Researcher: The binder covers a largely helical surface of an HTH cro/C1-type domain-containing protein from Lentisphaerota.

The target sequence is: MSDNINIYMPAEVSRILADRARKLRLQYRMRQVTLSEKSGVPAISIRRFESTGMISLSSLLKIAGALNCLDKFLELFPPHEAGTMAELERVEGKKSRQRGTL

The starting antibody Fv is: VH: QVQLVQSGAEVKKPGASVKVSCRASGYNFTDYDISWVRQAPGQGLEWMGWIDPERGIADYSQKLQGRVTMTTDTSTNTVYMELRTLQSDDTAVYYCARDDYDPKNPDDYNGMDVWGQGTTVTVSS VL: DVVMTQSPLSLPVTLGQPASISCRSSQSLLLGDENNYLNWFQQGPGQSPRRLIYKASNRDSGVPDRFSGSGSGTDFTLKISRVEAEDVGVYYCMQFYDYPLTFGGGTKVEIK

In silico complex, binder last:
């Protein structure tokens, strides 16, 4: 069970992401219509996102791709690591035989 | 049943301001943005800007930036558009219109779907 | 700004005959999502505009099927297959590909 107190509401995160996306677009010296053409997301949607934080997941991922940060979304919801034999062998290899440290 | 009802006609002198109201009914007011469009006599349509009534955030055409302010009153489901420093070429019919995008798909904008009846603003010396 | 050019400016038609209205943009309105960001509006005499067609070819709810939109990129057409008396008015195209949103100059349809 999660015992952490979430100090951010979803709307607050949405606005933070919108602000960060706008700043990154400006660092690349892109107009909103340029980001629209690169991402396939309508310029109206980009402008409303930057102003309000409202956007669909599909469009947010397209913008992230055009801004070269799509891979950051793969850090959300990381897969639970199963105890595979390959995983166990990797851990044993690091700990004991090759370095004598550990 | 979805309706936008605007305030009545206004006659103004150059340099004055006008504030036009647009009252929404028949839908959840904060779910849809409102655009403003004006039409000078015998001429076409000109987009002025939009406002998000949930967040109170507005966006204006560059031509009107600095002269226009859009606000909302969610207790009365009303949007206001104020145009300052009026000149004779601001004489027009002013329309509010609901921006058609589904709250479940907020980036899928399809343009203005429901329009108010229009407010005639006449600016004359 | 994206310039929208309509033709003809005036279109007298006989009742029951087809009508065709052209709209051309100064740049492509086709985005990578495969949509054309162009709408058609109808404004009857003394009335507010009414959306007829959104995103080039999608007929709005309650719009008769005699209205159709077509075209892509820079060239778009609104067709009325059989003009009725209630179709008189001014028709506008509007682009919403880029800010500011801009309208064509209008085409006045009237019965001759």
């Amino acid at each position: 069970m999660s015992d952490n107190i979430n100090i951010y509401m979803p709307a607050e995160v949405s606005r933070i992401l919108a602000d960060r996306a706008r700043k990154l677009r400006l660092q690349y010296r892109m107009r909103q219509v340029t980001l629209s053409e690169k991402s396939g997301v309508p310029a109206i949607s980009i402008r409303r996102f930057e102003s309000t934080g409202m956007i669909s997941l599909s469009s947010l991922l397209k913008i992230a791709g055009a801004l070269n940060c799509l891979d950051k979304f793969l850090e959300l919801f990381p897969p639970h690591e199963a105890g595979t034999m390959a995983e166990l062998e990797r851990v044993e290899g690091k700990k004991s035989r090759q370095r004598g440290t550990l | 049943q979805v309706q936008l009802v605007q305030s009545g006609a206004e006659v103004k002198k150059p340099g004055a301001s006008v504030k036009v109201s647009c009252r929404a009914s028949g839908y959840n007011f904060t779910d849809y943005d409102i655009s403003w469009v004006r039409q000078a006599p015998g001429q076409g349509l000109e987009w002025m800007g939009w406002i998000d009534p949930e967040r109170g955030i507005a966006d204006y055409s560059q031509k009107l930036q600095g002269r226009v302010t859009m606000t909302t009153d969610t207790s009365t489901n009303t949007v206001y558009m104020e145009l300052r420093t009026l000149q004779s070429d601001d004489t027009a019919v002013y329309y509010c219109a609901r921006d058609d995008y589904d709250p479940k798909n907020p980036d899928d904008y399809n343009g203005m779907d429901v329009w108010g009846q229009g407010t005639t603003v006449t600016v004359s010396s | 700004d994206v310039v929208m050019t309509q033709s003809p400016l005036s279109l007298p038609v006989t009742l029951g005959q087809p009508a065709s209205i052209s709209c051309r943009s100064s740049q492509s309105l086709l985005l990578g999502d495969e949509n054309n960001y162009l709408n058609w509006f109808q404004q009857g005499p003394g009335q507010s505009p009414r959306r007829l067609i959104y995103k080039a070819s999608n007929r709005d709810s309650g719009v008769p099927d005699r209205f159709s939109g077509s075209g892509s990129g820079t060239d778009f057409t609104l067709k009325i297959s059989r003009v009725e008396a209630e179709d008189v008015g001014v028709y506008y195209c509007m682009q919403f590909y880029d800010y500011p949103l801009t309208f064509g100059g209008g085409t006045k349809v009237e019965i001759k």

What does that surface offer?

Modeller: It centres on a helix carrying I44, R47, R48, S51 and T52, flanked by V33, E37, P42 and the loop around S56. Every structure and binding effect here is computed, not measured. Numbering is sequential along each chain, and residues without a heavy-chain or light-chain label are the target's.

Researcher: Heavy-chain Y101 grazes R48, and light-chain L31 rests on G40, V41 and P42. How would binding shift with heavy-chain Y101S and light-chain L31I?

Modeller: It would probably weaken sharply. No reliable pose emerges. Losing the ring or branching the leucine differently may spoil the fit.

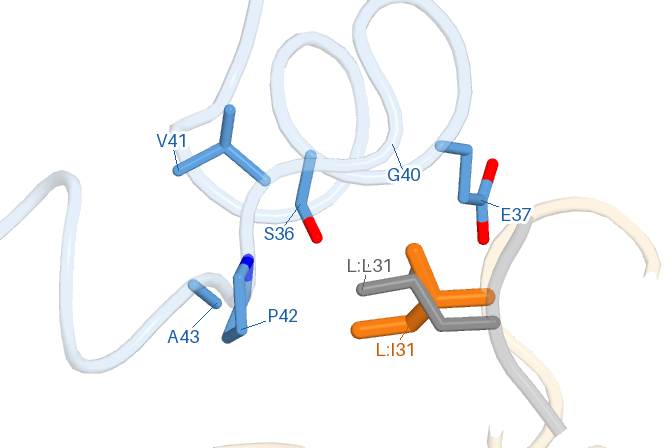
Light-chain L31I near G40, V41 and P42, with the old side chain gray, the new one orange and target residues blue. Dashes in these pictures mark polar contacts in a single prediction; the text counts only contacts that most of the models share.

Researcher: Heavy-chain R55 touches T52 and M54 near the like-charged R15, while heavy-chain D100 has no steady contact. Light-chain D33 skims G40 and P42, and light-chain F96 meets I44. Does heavy-chain R55E/D100E with light-chain D33N/F96L attach better?

Modeller: No, it is predicted to attach less well. Heavy-chain E55 forms a salt bridge with R15 but leaves T52 and M54, and light-chain L96 still meets I44. The new charge pair may not repay the lost packing.

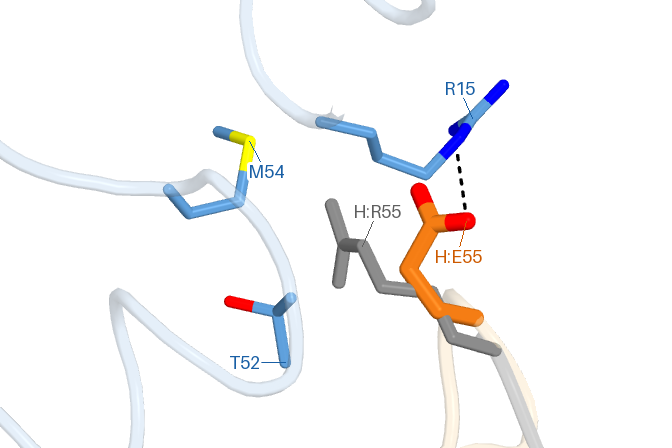
Heavy-chain R55E with R15, T52 and M54.

Researcher: Light-chain Y37 touches P42, light-chain D98 pairs with R31 and touches V33, and light-chain Y99 covers I44 and R47. Is light-chain Y37F/D98M/Y99N beneficial alongside heavy-chain R55D?

Modeller: No, it is predicted to be very detrimental, with no dependable pose. Giving up a salt bridge and a ring together may cost too much.

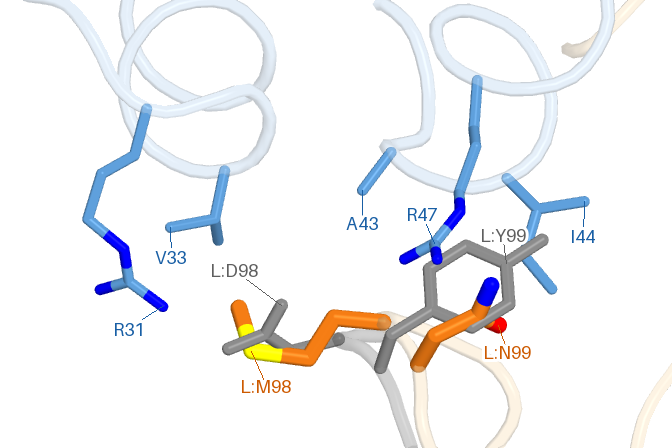
Light-chain D98M/Y99N near R31, V33, I44 and R47.

Researcher: Heavy-chain I57 lies against S51 and T52. Does heavy-chain I57W/Y101S hold the target more firmly?

Modeller: No, far less firmly in the prediction, and the pose is uncertain. Tryptophan may crowd the helix, though Y101S is common to both this candidate and an earlier loser.

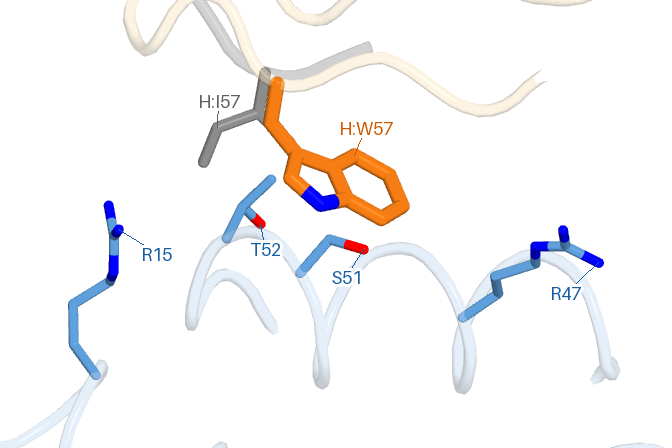
Heavy-chain I57W near R47, S51 and T52.

Researcher: Heavy-chain Y109 sits on I44. Does heavy-chain Y109W, with light-chain D98S at the R31 salt bridge, gain or lose affinity?

Modeller: It loses much of its predicted affinity and has no convincing pose. Extra bulk or the missing charge could be responsible.

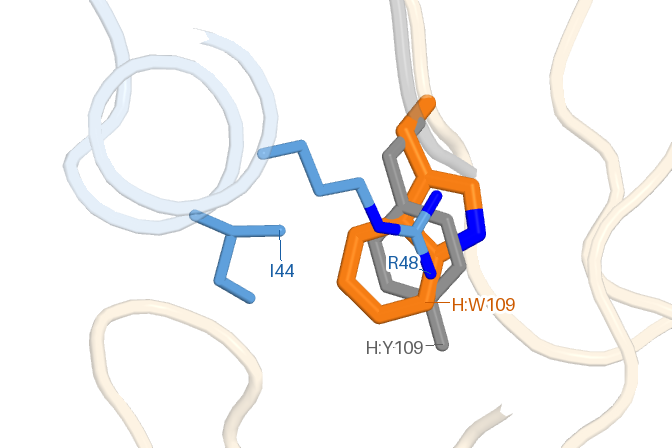
Heavy-chain Y109W near I44 and R48.

Researcher: Heavy-chain D52 touches only T52. Does heavy-chain D52Y, with light-chain D33N at the edge near P42, retain less affinity?

Modeller: No, it is predicted to hold more, and becomes the parent sequence. Heavy-chain Y52 reaches both R48 and T52, heavy-chain E54 meets M54, and heavy-chain R55 hydrogen-bonds to the T52 backbone. Light-chain N33 makes no steady contact. A ring suits arginine's flat, charged group, which plausibly explains the gain, although neither mutation appears alone.

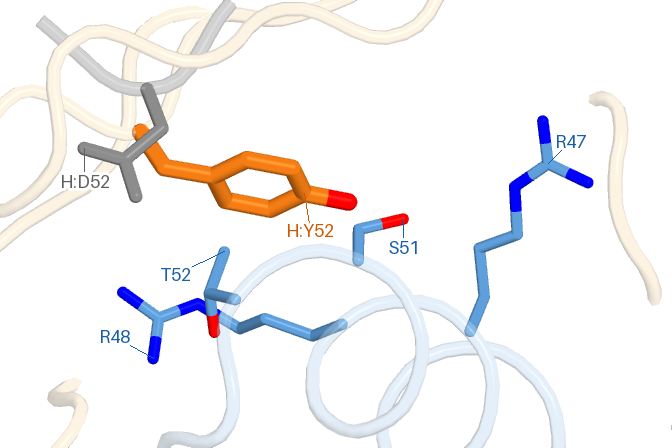
Heavy-chain D52Y with R48, S51 and T52.

Researcher: Heavy-chain Y52 now spans R48 and T52, and heavy-chain D59 forms a salt bridge with R47. What would heavy-chain Y52D/D59Q do to binding?

Modeller: It would likely weaken greatly. No trustworthy pose remains, perhaps because two neighbouring arginines each lose a partner.

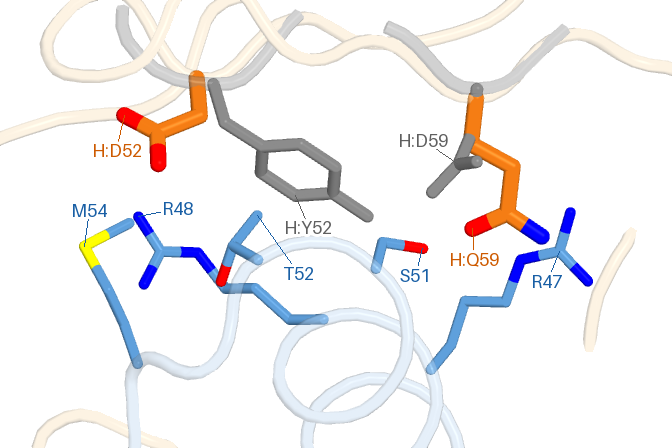
Heavy-chain Y52D/D59Q near R47, R48 and T52.

Researcher: At those same contacts, does heavy-chain Y52F/D59Q attach better than the parent sequence?

Modeller: No, it is modelled as attaching less well. Heavy-chain F52 covers R48, T52 and M54. Heavy-chain Q59 touches R47 and hydrogen-bonds to S51, but the salt bridge is gone, a likely cost. This candidate differs from the previous one only at heavy-chain 52, so the ring serves better than aspartate here.

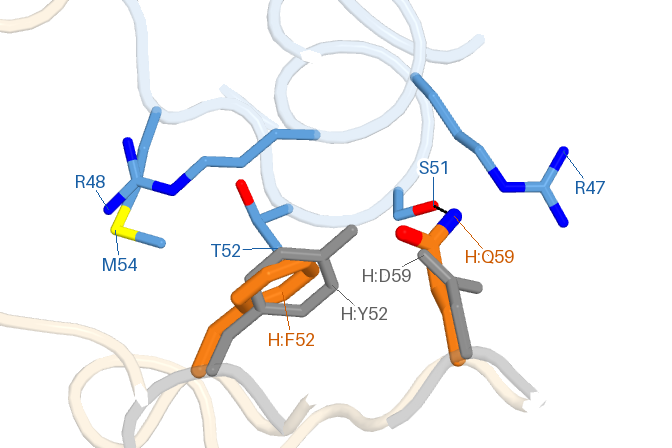
Heavy-chain Y52F/D59Q with R47, R48, S51, T52 and M54.

Researcher: In the parent sequence, light-chain L31 contacts E37, G40 and P42, and light-chain D98 contacts V33. Can light-chain L31K/D98S be considered beneficial?

Modeller: No, it is computed to be strongly detrimental. Light-chain K31 keeps P42 and hydrogen-bonds to S59, while light-chain S98 only brushes V33 and A43. The binder shifts and heavy-chain Y52 leaves R48, suggesting that these light-chain contacts help position the whole interface.

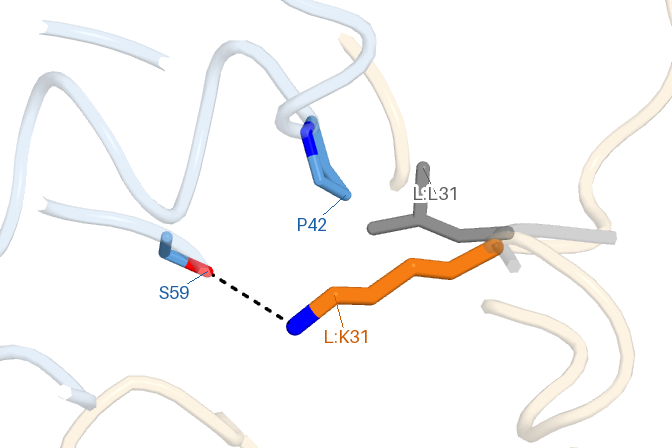
Light-chain L31K with P42 and S59.

Researcher: Heavy-chain D33 pairs with R48, beside heavy-chain Y52. Light-chain Y99 touches R47, and light-chain L31 covers the P42 loop. Does heavy-chain D33E/Y52I with light-chain L31F/Y99I bind more firmly?

Modeller: No, much less firmly by prediction. Heavy-chain E33 keeps the salt bridge, but the pose moves and heavy-chain I52 reaches only S51. Light-chain F31 retains just P42, and light-chain I99 skims I44 and R47. Hydrophobicity alone seems a poor substitute for shape.

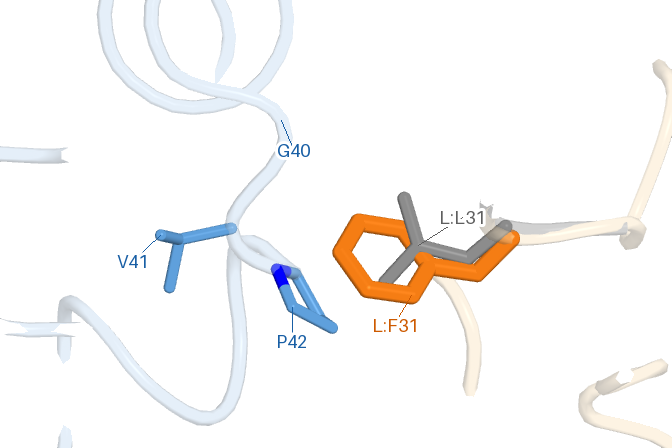
Light-chain L31F near G40, V41 and P42.

Researcher: Heavy-chain R55 now hydrogen-bonds to S14 and the T52 backbone. Light-chain Y97 touches V33 and hydrogen-bonds to E37. Does heavy-chain D33E/R55Y with light-chain Y97N/Y99W, also altering the R48 and R47 contacts, gain or lose affinity?

Modeller: Predicted affinity falls steeply, leaving no credible pose. Asparagine may be too short to span V33 and E37, but any of these mutations could contribute.

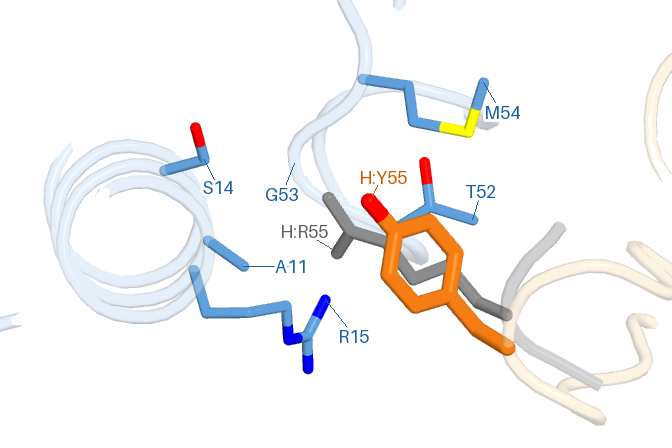
Heavy-chain R55Y near S14, R15, T52 and M54.

Researcher: Heavy-chain Y52L/Y109H changes the rings on R48 and I44, and light-chain L31R/Y97N changes the contacts with P42, V33 and E37. Does the combination retain less affinity?

Modeller: Yes, it is expected to retain far less, and its placement is unreliable. Replacing three tyrosines probably removes too much packing.

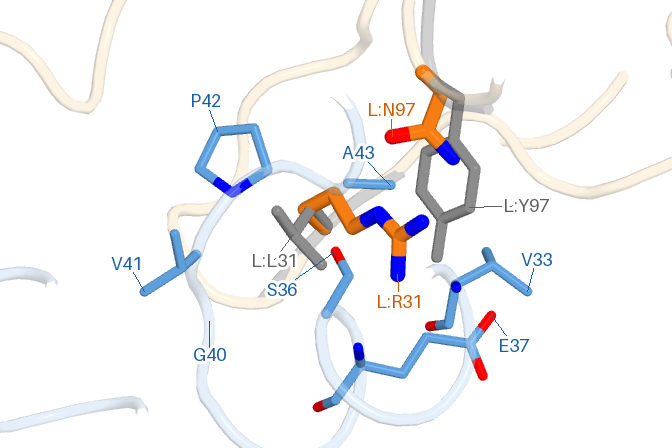
Light-chain L31R/Y97N near V33, E37 and P42.

Researcher: Heavy-chain P106 rests on S56. How would binding respond to heavy-chain Y52R/R55E/P106L/Y109F, which also changes residues touching R48, T52 and I44?

Modeller: It would probably weaken severely, with no settled pose. Heavy-chain R52 would put a positive charge near R48, one possible cause.

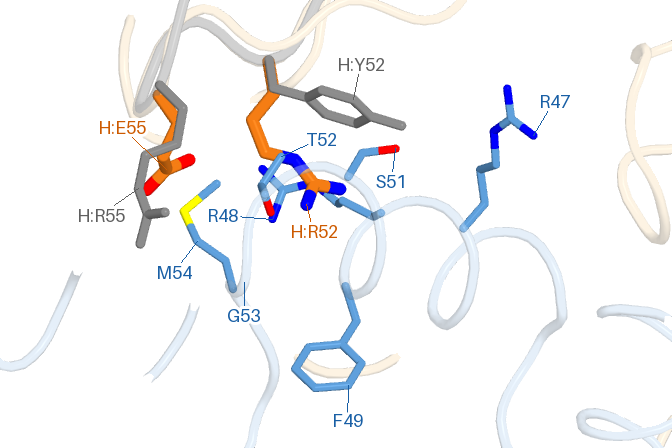
Heavy-chain Y52R/R55E near R48, T52 and M54.

Researcher: Heavy-chain I57 now only brushes S51 and T52, and heavy-chain Y109 still meets I44. Does heavy-chain I57Y/Y109G attach better?

Modeller: No, predicted attachment is poorer. Heavy-chain Y57 gains packing against R47 and S51, but heavy-chain G109 hardly reaches I44. The binder shifts and loses contacts with M54, perhaps because glycine leaves I44 poorly covered.

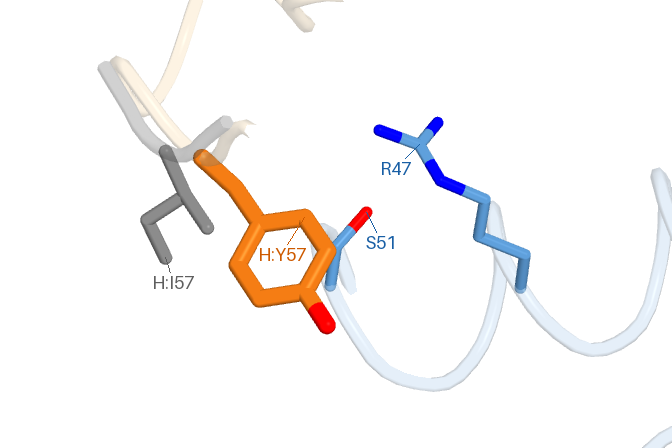
Heavy-chain I57Y with R47 and S51.

Researcher: Heavy-chain R55 lies on T52 and M54, close to R15, and light-chain Y99 touches R47. Is heavy-chain R55Q with light-chain Y99A beneficial?

Modeller: Yes, it is predicted to be, and becomes the parent sequence. Heavy-chain Q55 loses the arginine's hydrogen bonds but keeps T52 and M54. Light-chain A99 still touches R47, and heavy-chain Y52 adds S51. Glutamine may relieve repulsion from R15 while preserving the packing that glutamate gives up, though the alanine could share the credit.

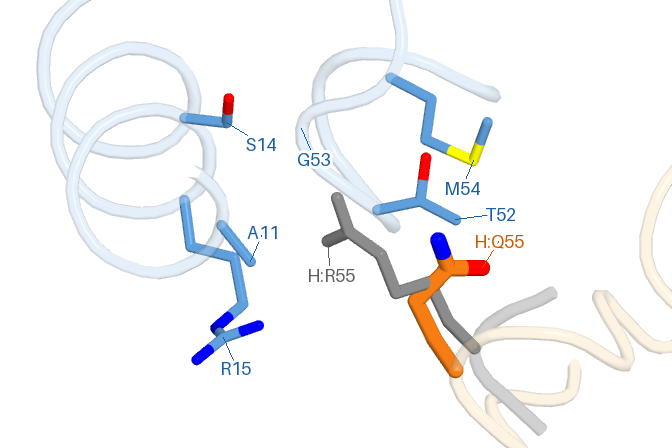
Heavy-chain R55Q with R15, T52 and M54.

Researcher: Heavy-chain Y52 covers R48, S51 and T52, and light-chain Y97 spans V33 and E37. Does heavy-chain Y52F with light-chain Y97V hold the target more firmly?

Modeller: No, the predicted hold is far weaker, with no reliable pose. Phenylalanine keeps its contacts in an earlier candidate, so suspicion falls more on valine, which cannot supply the hydrogen bond to E37.

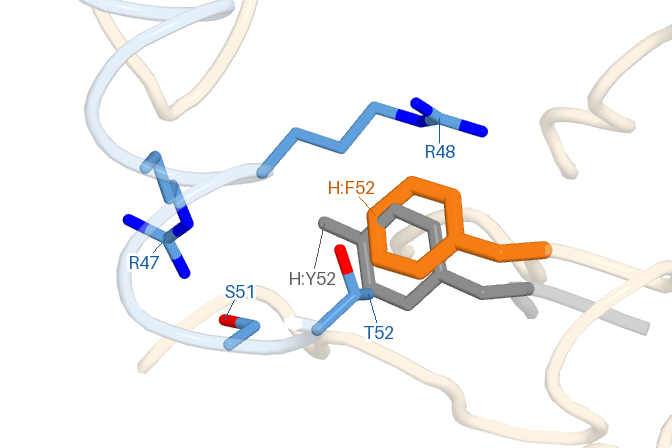
Heavy-chain Y52F near R48, S51 and T52.

Researcher: Heavy-chain Y101 now lies against R48 and hydrogen-bonds to it, while heavy-chain P106 grazes S56. Heavy-chain P53 and light-chain E34 have no steady contacts. Does heavy-chain P53A/Y101W/P106V with light-chain E34R gain or lose affinity?

Modeller: It gains predicted affinity, and these mutations are kept. Heavy-chain W101 lies against R48 without the hydrogen bond, while the backbone of heavy-chain V106 makes one to R48. The other two still lack steady contacts, and heavy-chain E54 leaves M54. A broader ring and a loop freed of proline may hold R48 better, but the individual effects are unresolved.

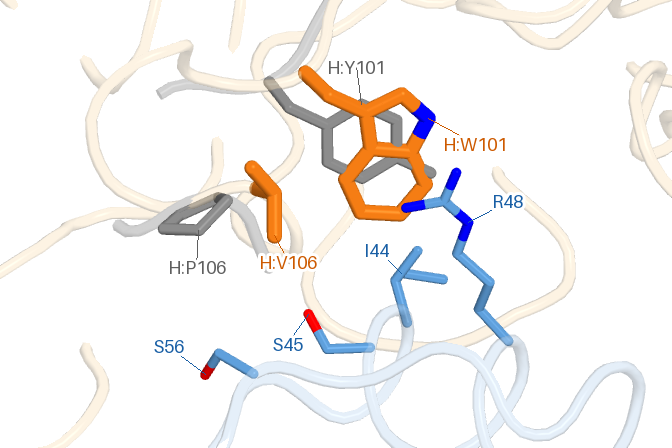
Heavy-chain Y101W/P106V with I44, S45, R48 and S56.

Researcher: Which candidate is best overall?

Modeller: That last one, predicted to bind far better than the start, with a confidently modelled interface.

Its sequence is: VH: QVQLVQSGAEVKKPGASVKVSCRASGYNFTDYDISWVRQAPGQGLEWMGWIYAEQGIADYSQKLQGRVTMTTDTSTNTVYMELRTLQSDDTAVYYCARDDWDPKNVDDYNGMDVWGQGTTVTVSS VL: DVVMTQSPLSLPVTLGQPASISCRSSQSLLLGNRNNYLNWFQQGPGQSPRRLIYKASNRDSGVPDRFSGSGSGTDFTLKISRVEAEDVGVYYCMQFYDAPLTFGGGTKVEIK

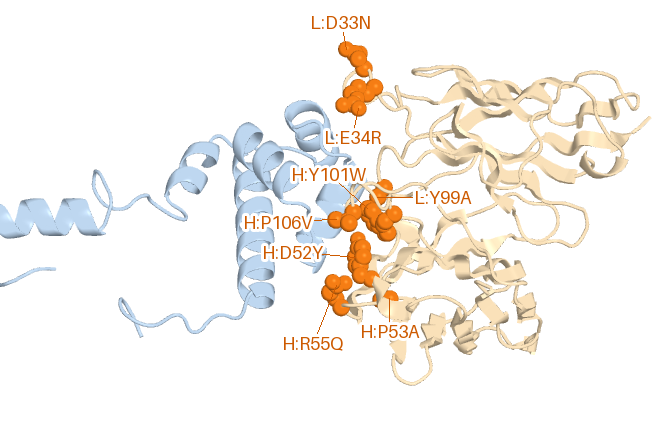
The final complex, with the target pale blue, the binder pale orange and side chains that differ from the start as orange spheres.

Researcher: What does this target want from a binder?

Modeller: The predictions favor surrounding R48 with an acid at heavy-chain 33, aromatic rings at heavy-chain 52 and 101, and a backbone hydrogen bond from heavy-chain 106. They favor heavy-chain D59 pairing with R47, and heavy-chain W50 and Y109 covering I44. Heavy-chain D107 supplies hydrogen bonds to S45, S56 and S59, and neutral glutamine suits heavy-chain 55.

At the other edge, they favor light-chain L31 and Y37 against P42, light-chain Y97 reaching V33 and E37, and light-chain D98 beside V33. Light-chain 99 can be as small as alanine.

They argue against removing the rings beside R48 or I44, neutralizing the partner of R47, or replacing light-chain L31 or Y97. Because every candidate combines mutations, each of these preferences is an inference.